Designing a minibinder against ribosomal protein uS8

The target is small ribosomal subunit protein uS8 from Campylobacter fetus subsp. fetus.

Target sequence: MINDLISDGLTRIRNASMRRLDTTKLLHSNVVEATLKILANKSYIESYNVVEEGNKKFINVVLKYDERGRSVINELKRVSKPGRRVYQGRDEIKRFKNGYGTIIVSTSKGVLSNDEAHKAGVGGEVLCTVW

Starting binder sequence: ESPLFRLYQRRKKQLIAQLPQPDAEKINRILREMREDMMKFYAGRKRGATKKDIREAERILKKYEKRLEKAKKEIEAQ

A model of the two together, with the target as the first chain:
Amino acid sequence: MINDLISDGLTRIRNASMRRLDTTKLLHSNVVEATLKILANKSYIESYNVVEEGNKKFINVVLKYDERGRSVINELKRVSKPGRRVYQGRDEIKRFKNGYGTIIVSTSKGVLSNDEAHKAGVGGEVLCTVW
Amino acid sequence: ESPLFRLYQRRKKQLIAQLPQPDAEKINRILREMREDMMKFYAGRKRGATKKDIREAERILKKYEKRLEKAKKEIEAQ
Repeated sequence: MINDLISDGLTRIRNASMRRLDTTKLLHSNVVEATLKILANKSYIESYNVVEEGNKKFINVVLKYDERGRSVINELKRVSKPGRRVYQGRDEIKRFKNGYGTIIVSTSKGVLSNDEAHKAGVGGEVLCTVW
Repeated sequence: ESPLFRLYQRRKKQLIAQLPQPDAEKINRILREMREDMMKFYAGRKRGATKKDIREAERILKKYEKRLEKAKKEIEAQ
């Protein structure tokens, strides 16, 4: 039973990158899809698309590697989890890794990057970090 | 980024957009082989790309396009 689809999706991405695969398939949720949108916008993955197989939705993720064959993701860390949620206010959400990384935050205005959340003046639940 | 790497990336994105995903394992194997061959090819050609280099890169990519097209037809026949 999967209780944390974000954690499951991040694990699948990490495992696929370790195996040097070009694609992987994730279980769909709106929050996972929104997280992938930010990852794609920040160039941590090449792209994603939602597909339906019968009554279920999945997300195909196209992984990204540099020209030396290394993953463009150095670390992909789940932060807020069921049973232990992590929140940060608008004043706490600033820069990550001196601006080289991204914090993905679930806010009242949607799932946003730390840059977007800071500009919007909102805080929220810290879903994950990537660098 | 080398011009050969950009060519490979663009062509891969186009090919993946046309593939069904039910047989991701077979497709991932072909894509990985394509990436490894292209990486070996352009590793010594980072300064730039001659017309000969581009033609050879396209020849390598076409080999994998044919394998991916065969895999696509097998999947669609299911």

All structures here are computed, and every effect on binding is judged from those predicted complexes rather than measured.

What does K62R, in the binder's third helix, do to the starting design? Result: predicted affinity is essentially unchanged. Neither lysine nor arginine makes a lasting contact with the target from here, and the swap preserves the charge. The starting design remains the parent sequence.

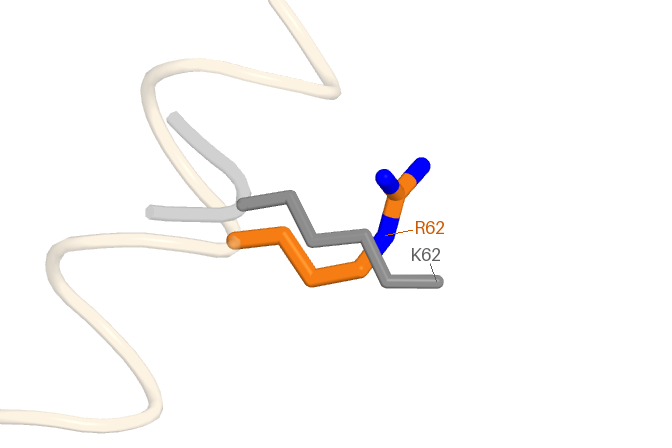
K62R is shown with no target residue near enough to draw; in close-ups the old side chain is gray, the new one orange and target residues blue. Here and below, any dashes link polar atoms that lie close in one sampled model; the text follows the consensus of the predictions, so the two can differ.

How does Q9K fare in the first helix? Result: it performs about the same in silico and is not kept. The glutamine only grazes the target's E46 and Y65, and the lysine only grazes E46. The added positive charge forms no salt bridge, which may be why it brings no benefit.

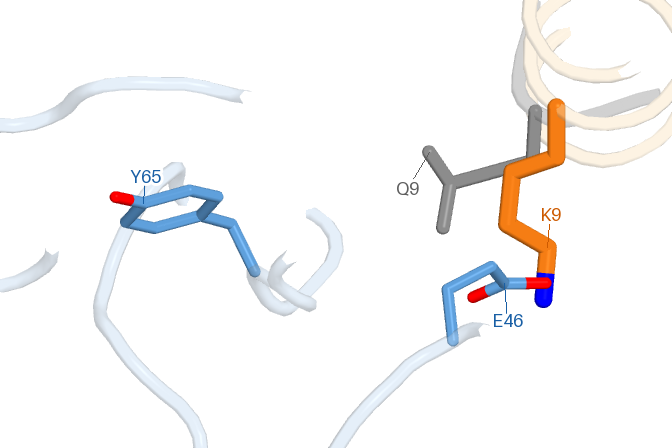
Q9K is shown with target residues E46 and Y65.

What happens with L31N, in the second helix? Result: predicted affinity falls sharply. The binder's L31 rests against the target's D22, and with asparagine there the complex can no longer be modelled with confidence. A shorter, polar side chain probably cannot replace leucine's nonpolar packing.

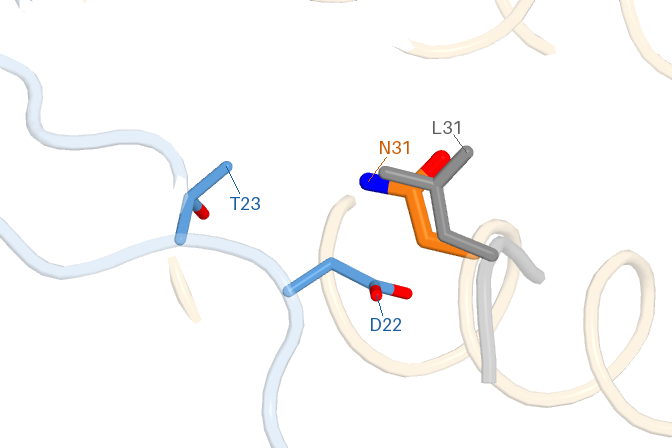
L31N is shown with target residues D22 and T23.

And S2A, near the binder's N-terminus? Result: the design underperforms in silico, and its placement on the target is uncertain. The serine only brushes the target's E67, so the contacts do little to explain the loss.

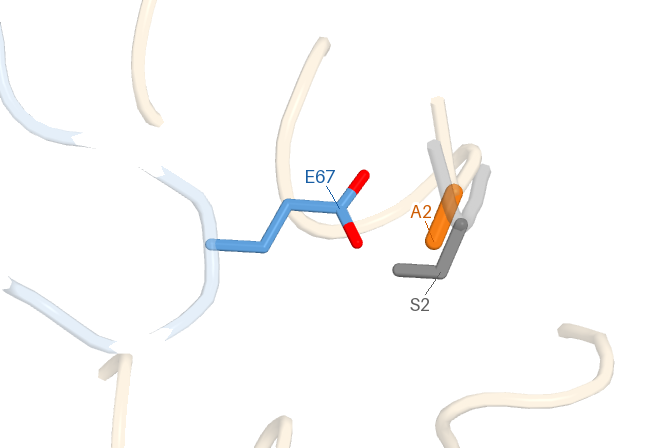
S2A is shown with target residue E67.

What comes of combining F5L+Y8E+L31R? Result: predicted affinity drops steeply, with no reliable binding arrangement. In the parent sequence, F5 lies against the target's D66 and E67, Y8 skims its D22, and L31 packs against that same aspartate. Shrinking one nonpolar side chain and putting charges in place of the others could each do harm, and their effects cannot be separated.

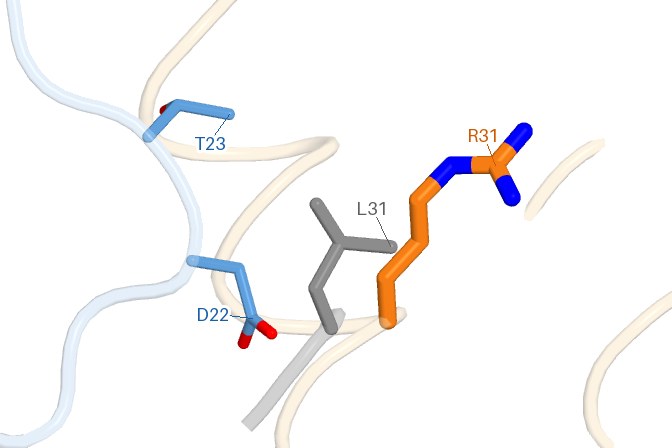
L31R is overlaid on the earlier design's pose, with target residues D22 and T23.

What is the effect of R35K, in the second helix? Result: it underperforms badly in silico, leaving the docking in doubt. The binder's R35 forms a salt bridge with the target's D22, hydrogen bonds to the backbone of its R20, and packs against R20 and Y65. Lysine keeps the charge but lacks arginine's flat guanidinium group, which can donate hydrogen bonds in several directions. Charge alone appears insufficient.

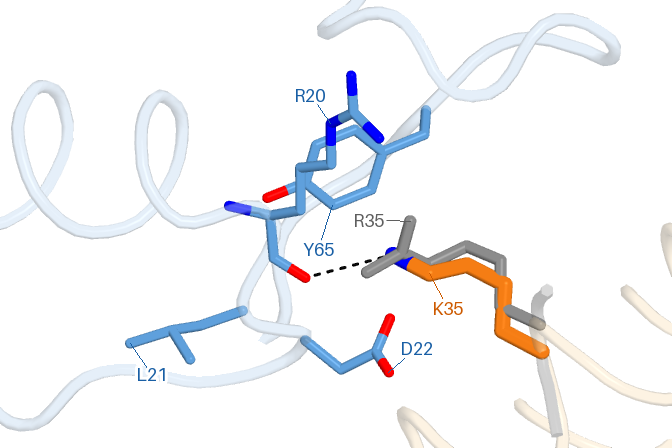
R35K is shown with target residues R20, L21, D22 and Y65.

Where does K12Q+N28Y+R35Q lead? Result: to a large fall in predicted affinity and no dependable model of the complex. The glutamines remove the charges that pair with the target's D22. Tyrosine replaces an amide that hydrogen bonds to the target's T23 and to the backbone of D22 and T23. Any of these losses could contribute.

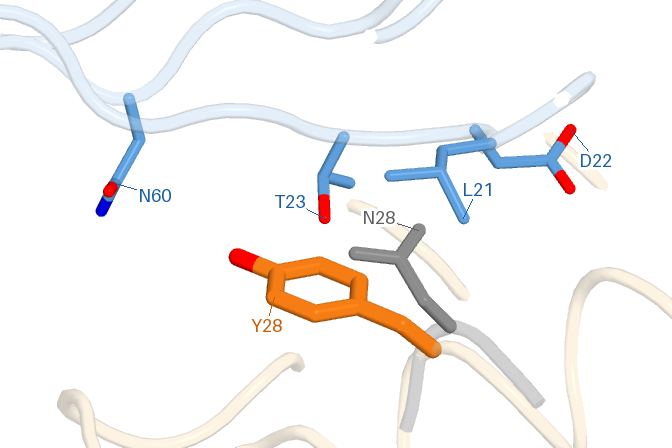
N28Y is overlaid on the earlier design's pose, with target residues L21, D22, T23 and N60.

How about K12R, in the first helix? Result: predicted affinity rises. The arginine retains lysine's salt bridge to the target's D22, packs against that residue, and adds a hydrogen bond to the backbone of the target's L63. Its broader head probably lets it serve both partners. Elsewhere, the binder's S2 and D23 gain hydrogen bonds to the target's E67 and T23, respectively. This design becomes the parent sequence.

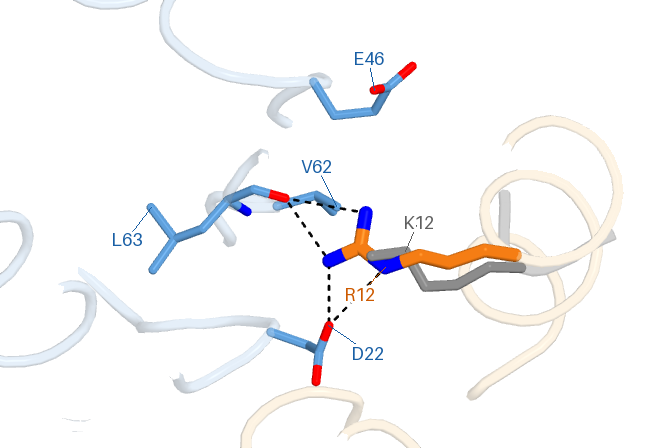
K12R is shown with target residues D22, E46, V62 and L63.

What follows from R12K+R32S+R35N? Result: the design underperforms by a wide margin in silico and cannot be placed reliably. All the replaced arginines engage the target's D22, R32 through its own backbone. Returning to lysine undoes the previous gain, and asparagine cannot form the salt bridge of R35, but no mutation can be singled out.

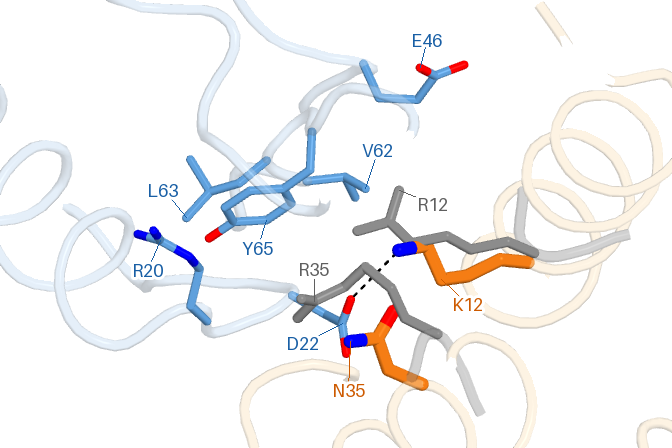
R12K and R35N are shown with target residues R20, D22, E46, V62, L63 and Y65.

What does R12H do? Result: predicted affinity plunges, and the model loses a well-defined binding mode. Histidine is shorter than arginine or lysine and mostly uncharged at neutral pH. It probably can neither pair well with the target's D22 nor reach the L63 backbone.

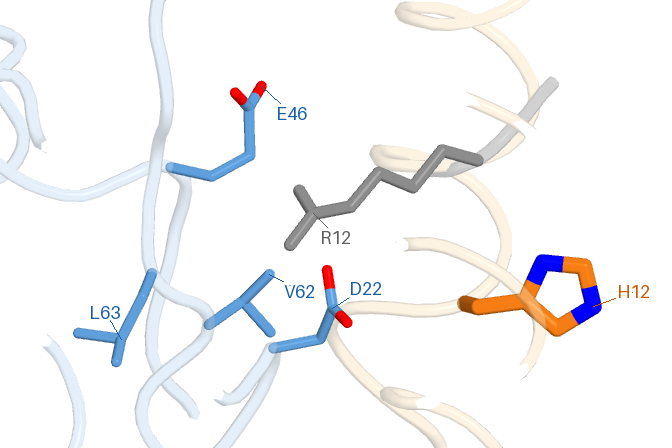
R12H is overlaid on the earlier design's pose, with target residues D22, E46, V62 and L63.

And R35E? Result: it heavily underperforms the parent sequence in silico, with no trustworthy docking. Glutamate would bring a negative charge toward the target's D22, plausibly turning attraction into repulsion. It also cannot donate arginine's hydrogen bond to the target's R20 backbone.

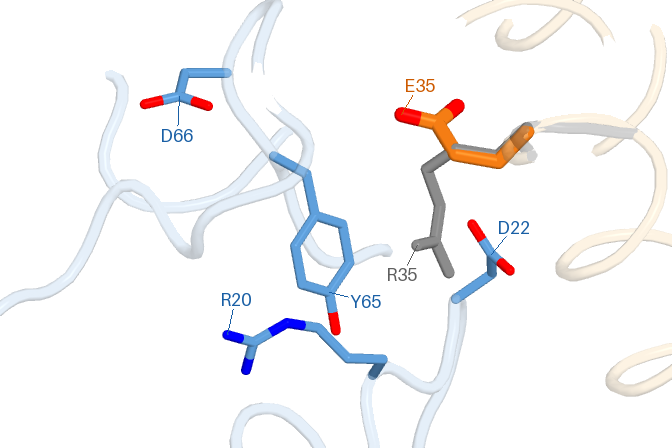
R35E is overlaid on the earlier design's pose, with target residues R20, D22, Y65 and D66.

How does Y42R, late in the second helix, compare? Result: it outperforms the parent sequence in silico and takes its place. Tyrosine packs against the target's E67 and hydrogen bonds to its backbone. Arginine does both and adds a salt bridge, so it seems well matched to this acidic loop residue. The binder's R32 also gains a hydrogen bond to the target's R19 backbone, while S2 loses its bond to E67.

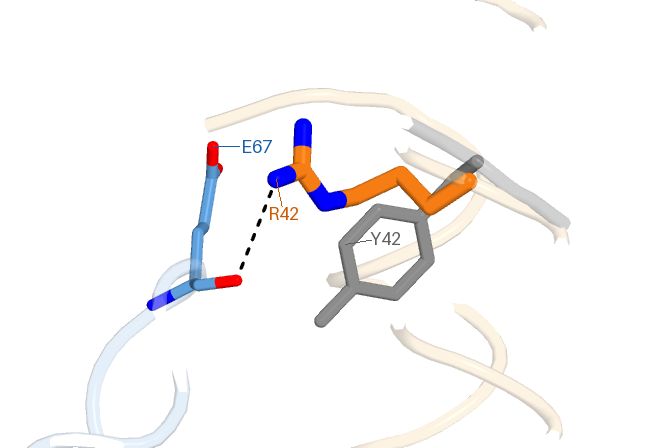
Y42R is shown with target residue E67.

What about M39V, a helical turn earlier? Result: predicted affinity goes up, and the mutation is carried forward. Methionine lies against the target's E67, whereas valine lies against R68. The binder's S2 regains its hydrogen bond to E67, though R42 loses its salt bridge, so that bridge appears dispensable. A compact side chain may let this loop sit more comfortably, but the contacts do not settle it.

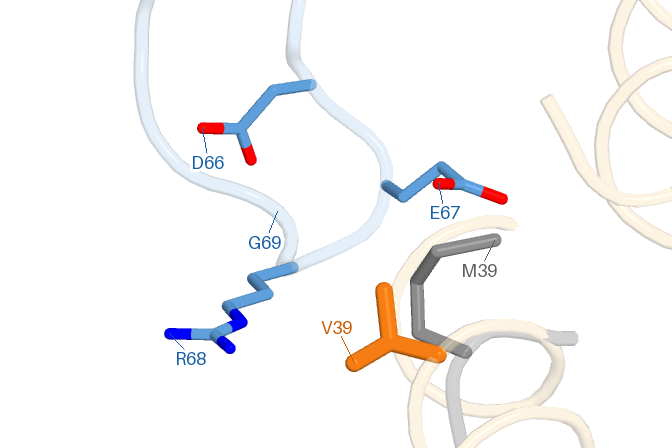
M39V is shown with target residues D66, E67, R68 and G69.

What is the outcome of I16V, in the first helix? Result: a large drop in predicted affinity. Isoleucine packs against the target's T23 and V62, while valine, a carbon smaller, only just reaches V62. The backbone of the binder's R32 also loses its hydrogen bond to the target's D22. This spot seems to need isoleucine's extra reach.

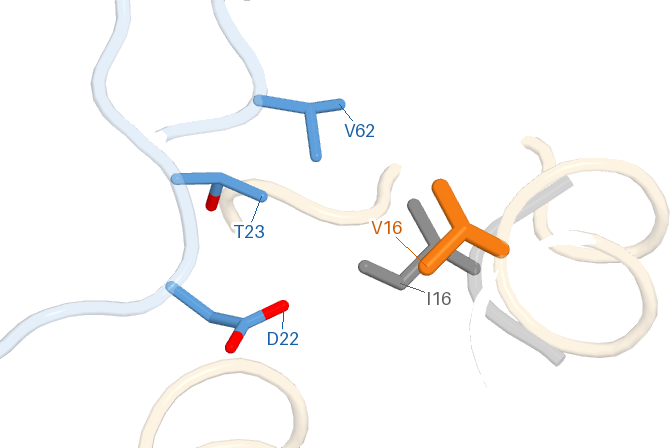
I16V is shown with target residues D22, T23 and V62.

How does D23L fare, in the loop between the first two helices? Result: the design underperforms in silico and is set aside. The aspartate forms a salt bridge with the target's K25, and its backbone hydrogen bonds to the target's T23. Leucine only packs against T23. The binder's Q21 and P22 gain contacts with the target's N60 and F58, respectively, but in this setting those apparently fail to make up for the losses.

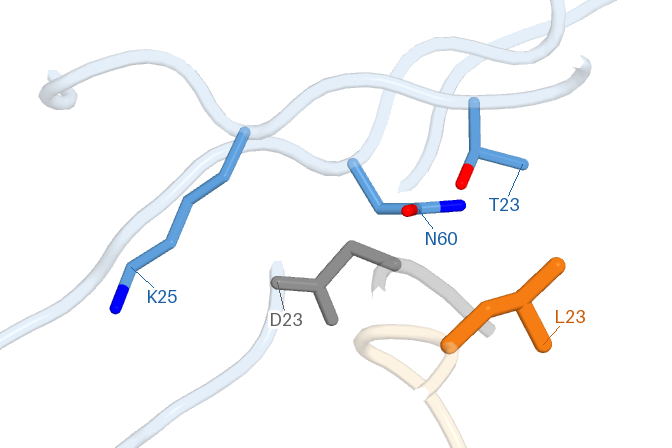
D23L is shown with target residues T23, K25 and N60.

What happens with R35W? Result: predicted affinity falls a long way, and the binder's position becomes uncertain. Tryptophan offers a broad surface but no charge for the target's D22, and its rigid rings may fit poorly where arginine lies against the target's Y65.

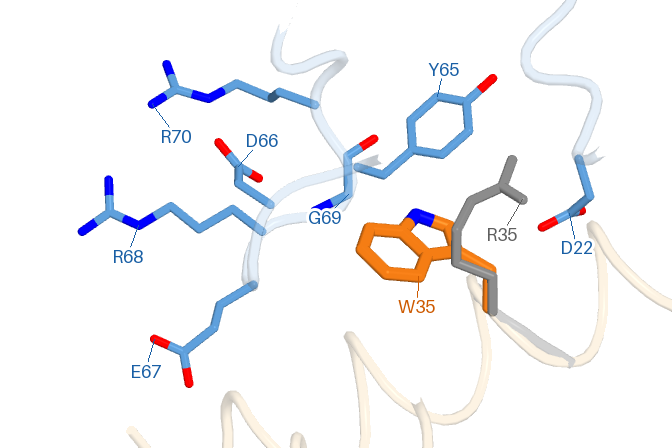
R35W is overlaid on the earlier design's pose, with target residues D22, Y65 and D66 through R70.

What does K13L+D23L+N28Q produce? Result: a design that outperforms in silico and becomes the parent sequence. The binder's K13 has no stable partner, but L13 packs against the target's E46, and the binder's Q9 now hydrogen bonds to E46 too. L23 again rests on the target's T23. Q28 preserves asparagine's packing on the target's L21 and its hydrogen bonds to D22 and T23. Since D23L alone lowers predicted affinity, the gain presumably depends on K13L, N28Q or the combination, though neither is tested alone.

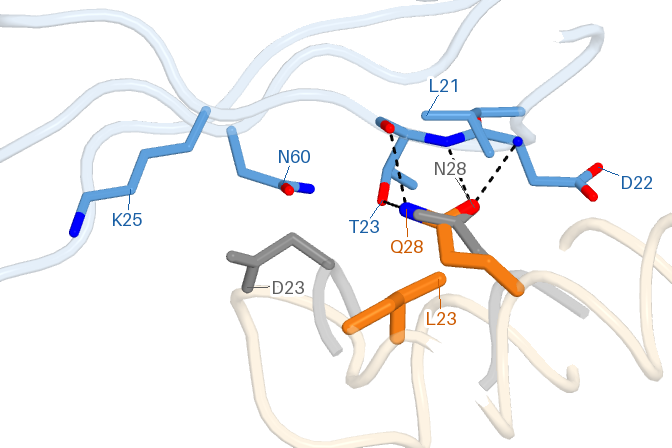
N28Q and D23L are shown with target residues L21, D22, T23, K25 and N60.

How does L31Y perform? Result: it falls far behind in silico, without a credible bound arrangement. Tyrosine may be too bulky for the space leucine fills against the target's D22. Taken with the asparagine result, this suggests that both size and nonpolar character matter here.

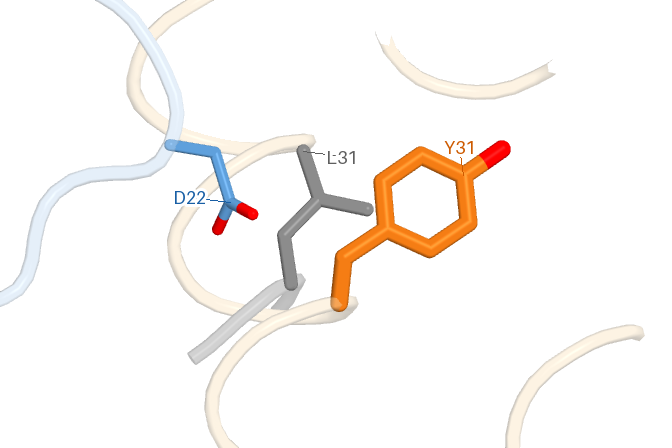
L31Y is overlaid on the earlier design's pose, with target residue D22.

And what of R35L? Result: predicted affinity declines steeply, so the parent sequence stands. Leucine packs against the target's Y65 and G69, but the salt bridge to D22 and the hydrogen bond to the R20 backbone are gone. Packing alone seems unable to replace arginine's polar contacts.

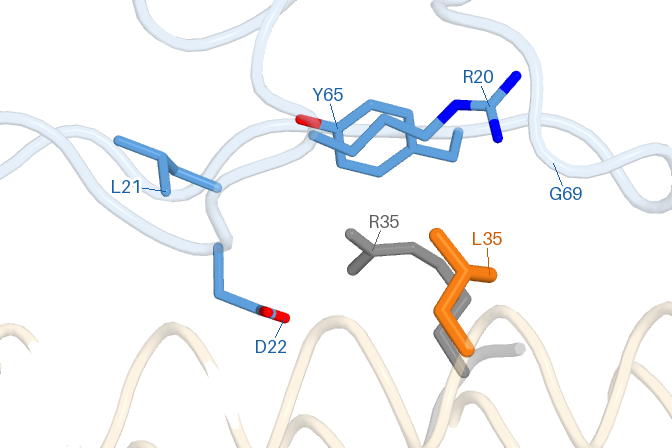
R35L is shown with target residues R20, L21, D22, Y65 and G69.

The best design overall carries K12R+K13L+N28Q+D23L+M39V+Y42R. It far outperforms the starting design in silico, and its interface is modelled with confidence.

Final binder sequence: ESPLFRLYQRRRLQLIAQLPQPLAEKIQRILREMREDMVKFRAGRKRGATKKDIREAERILKKYEKRLEKAKKEIEAQ

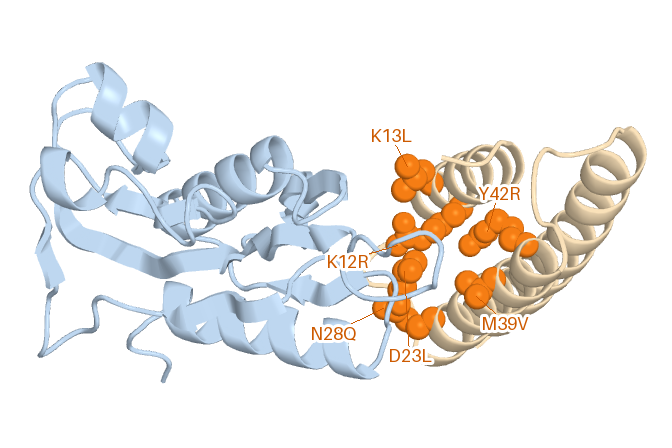
The whole final complex is shown with the target pale blue, the binder pale orange and side chains that differ from the start as orange spheres.

So what does this target want from a binder? The predictions favor surrounding its D22 with arginines at binder positions 12 and 35, each forming a salt bridge while hydrogen bonding to target backbone, at L63 and R20 respectively. They favor closely fitted nonpolar residues alongside: leucine at 31 against D22, and isoleucine at 16 against D22 and V62. An amide at 28, asparagine or glutamine, supplies hydrogen bonds to the target's D22 and T23.

Along the target's D66 to R68 loop, the models prefer valine at binder position 39, arginine at 42 and serine at 2, with F5 providing packing. Leucines at 13 and 23, against the target's E46 and T23, are supported only as a set with Q28. The predictions argue against shortening I16, making position 31 polar or bulky, putting histidine at 12, or giving up aspartate at 23 on its own. Most consistently, they argue against replacing R35, even with lysine.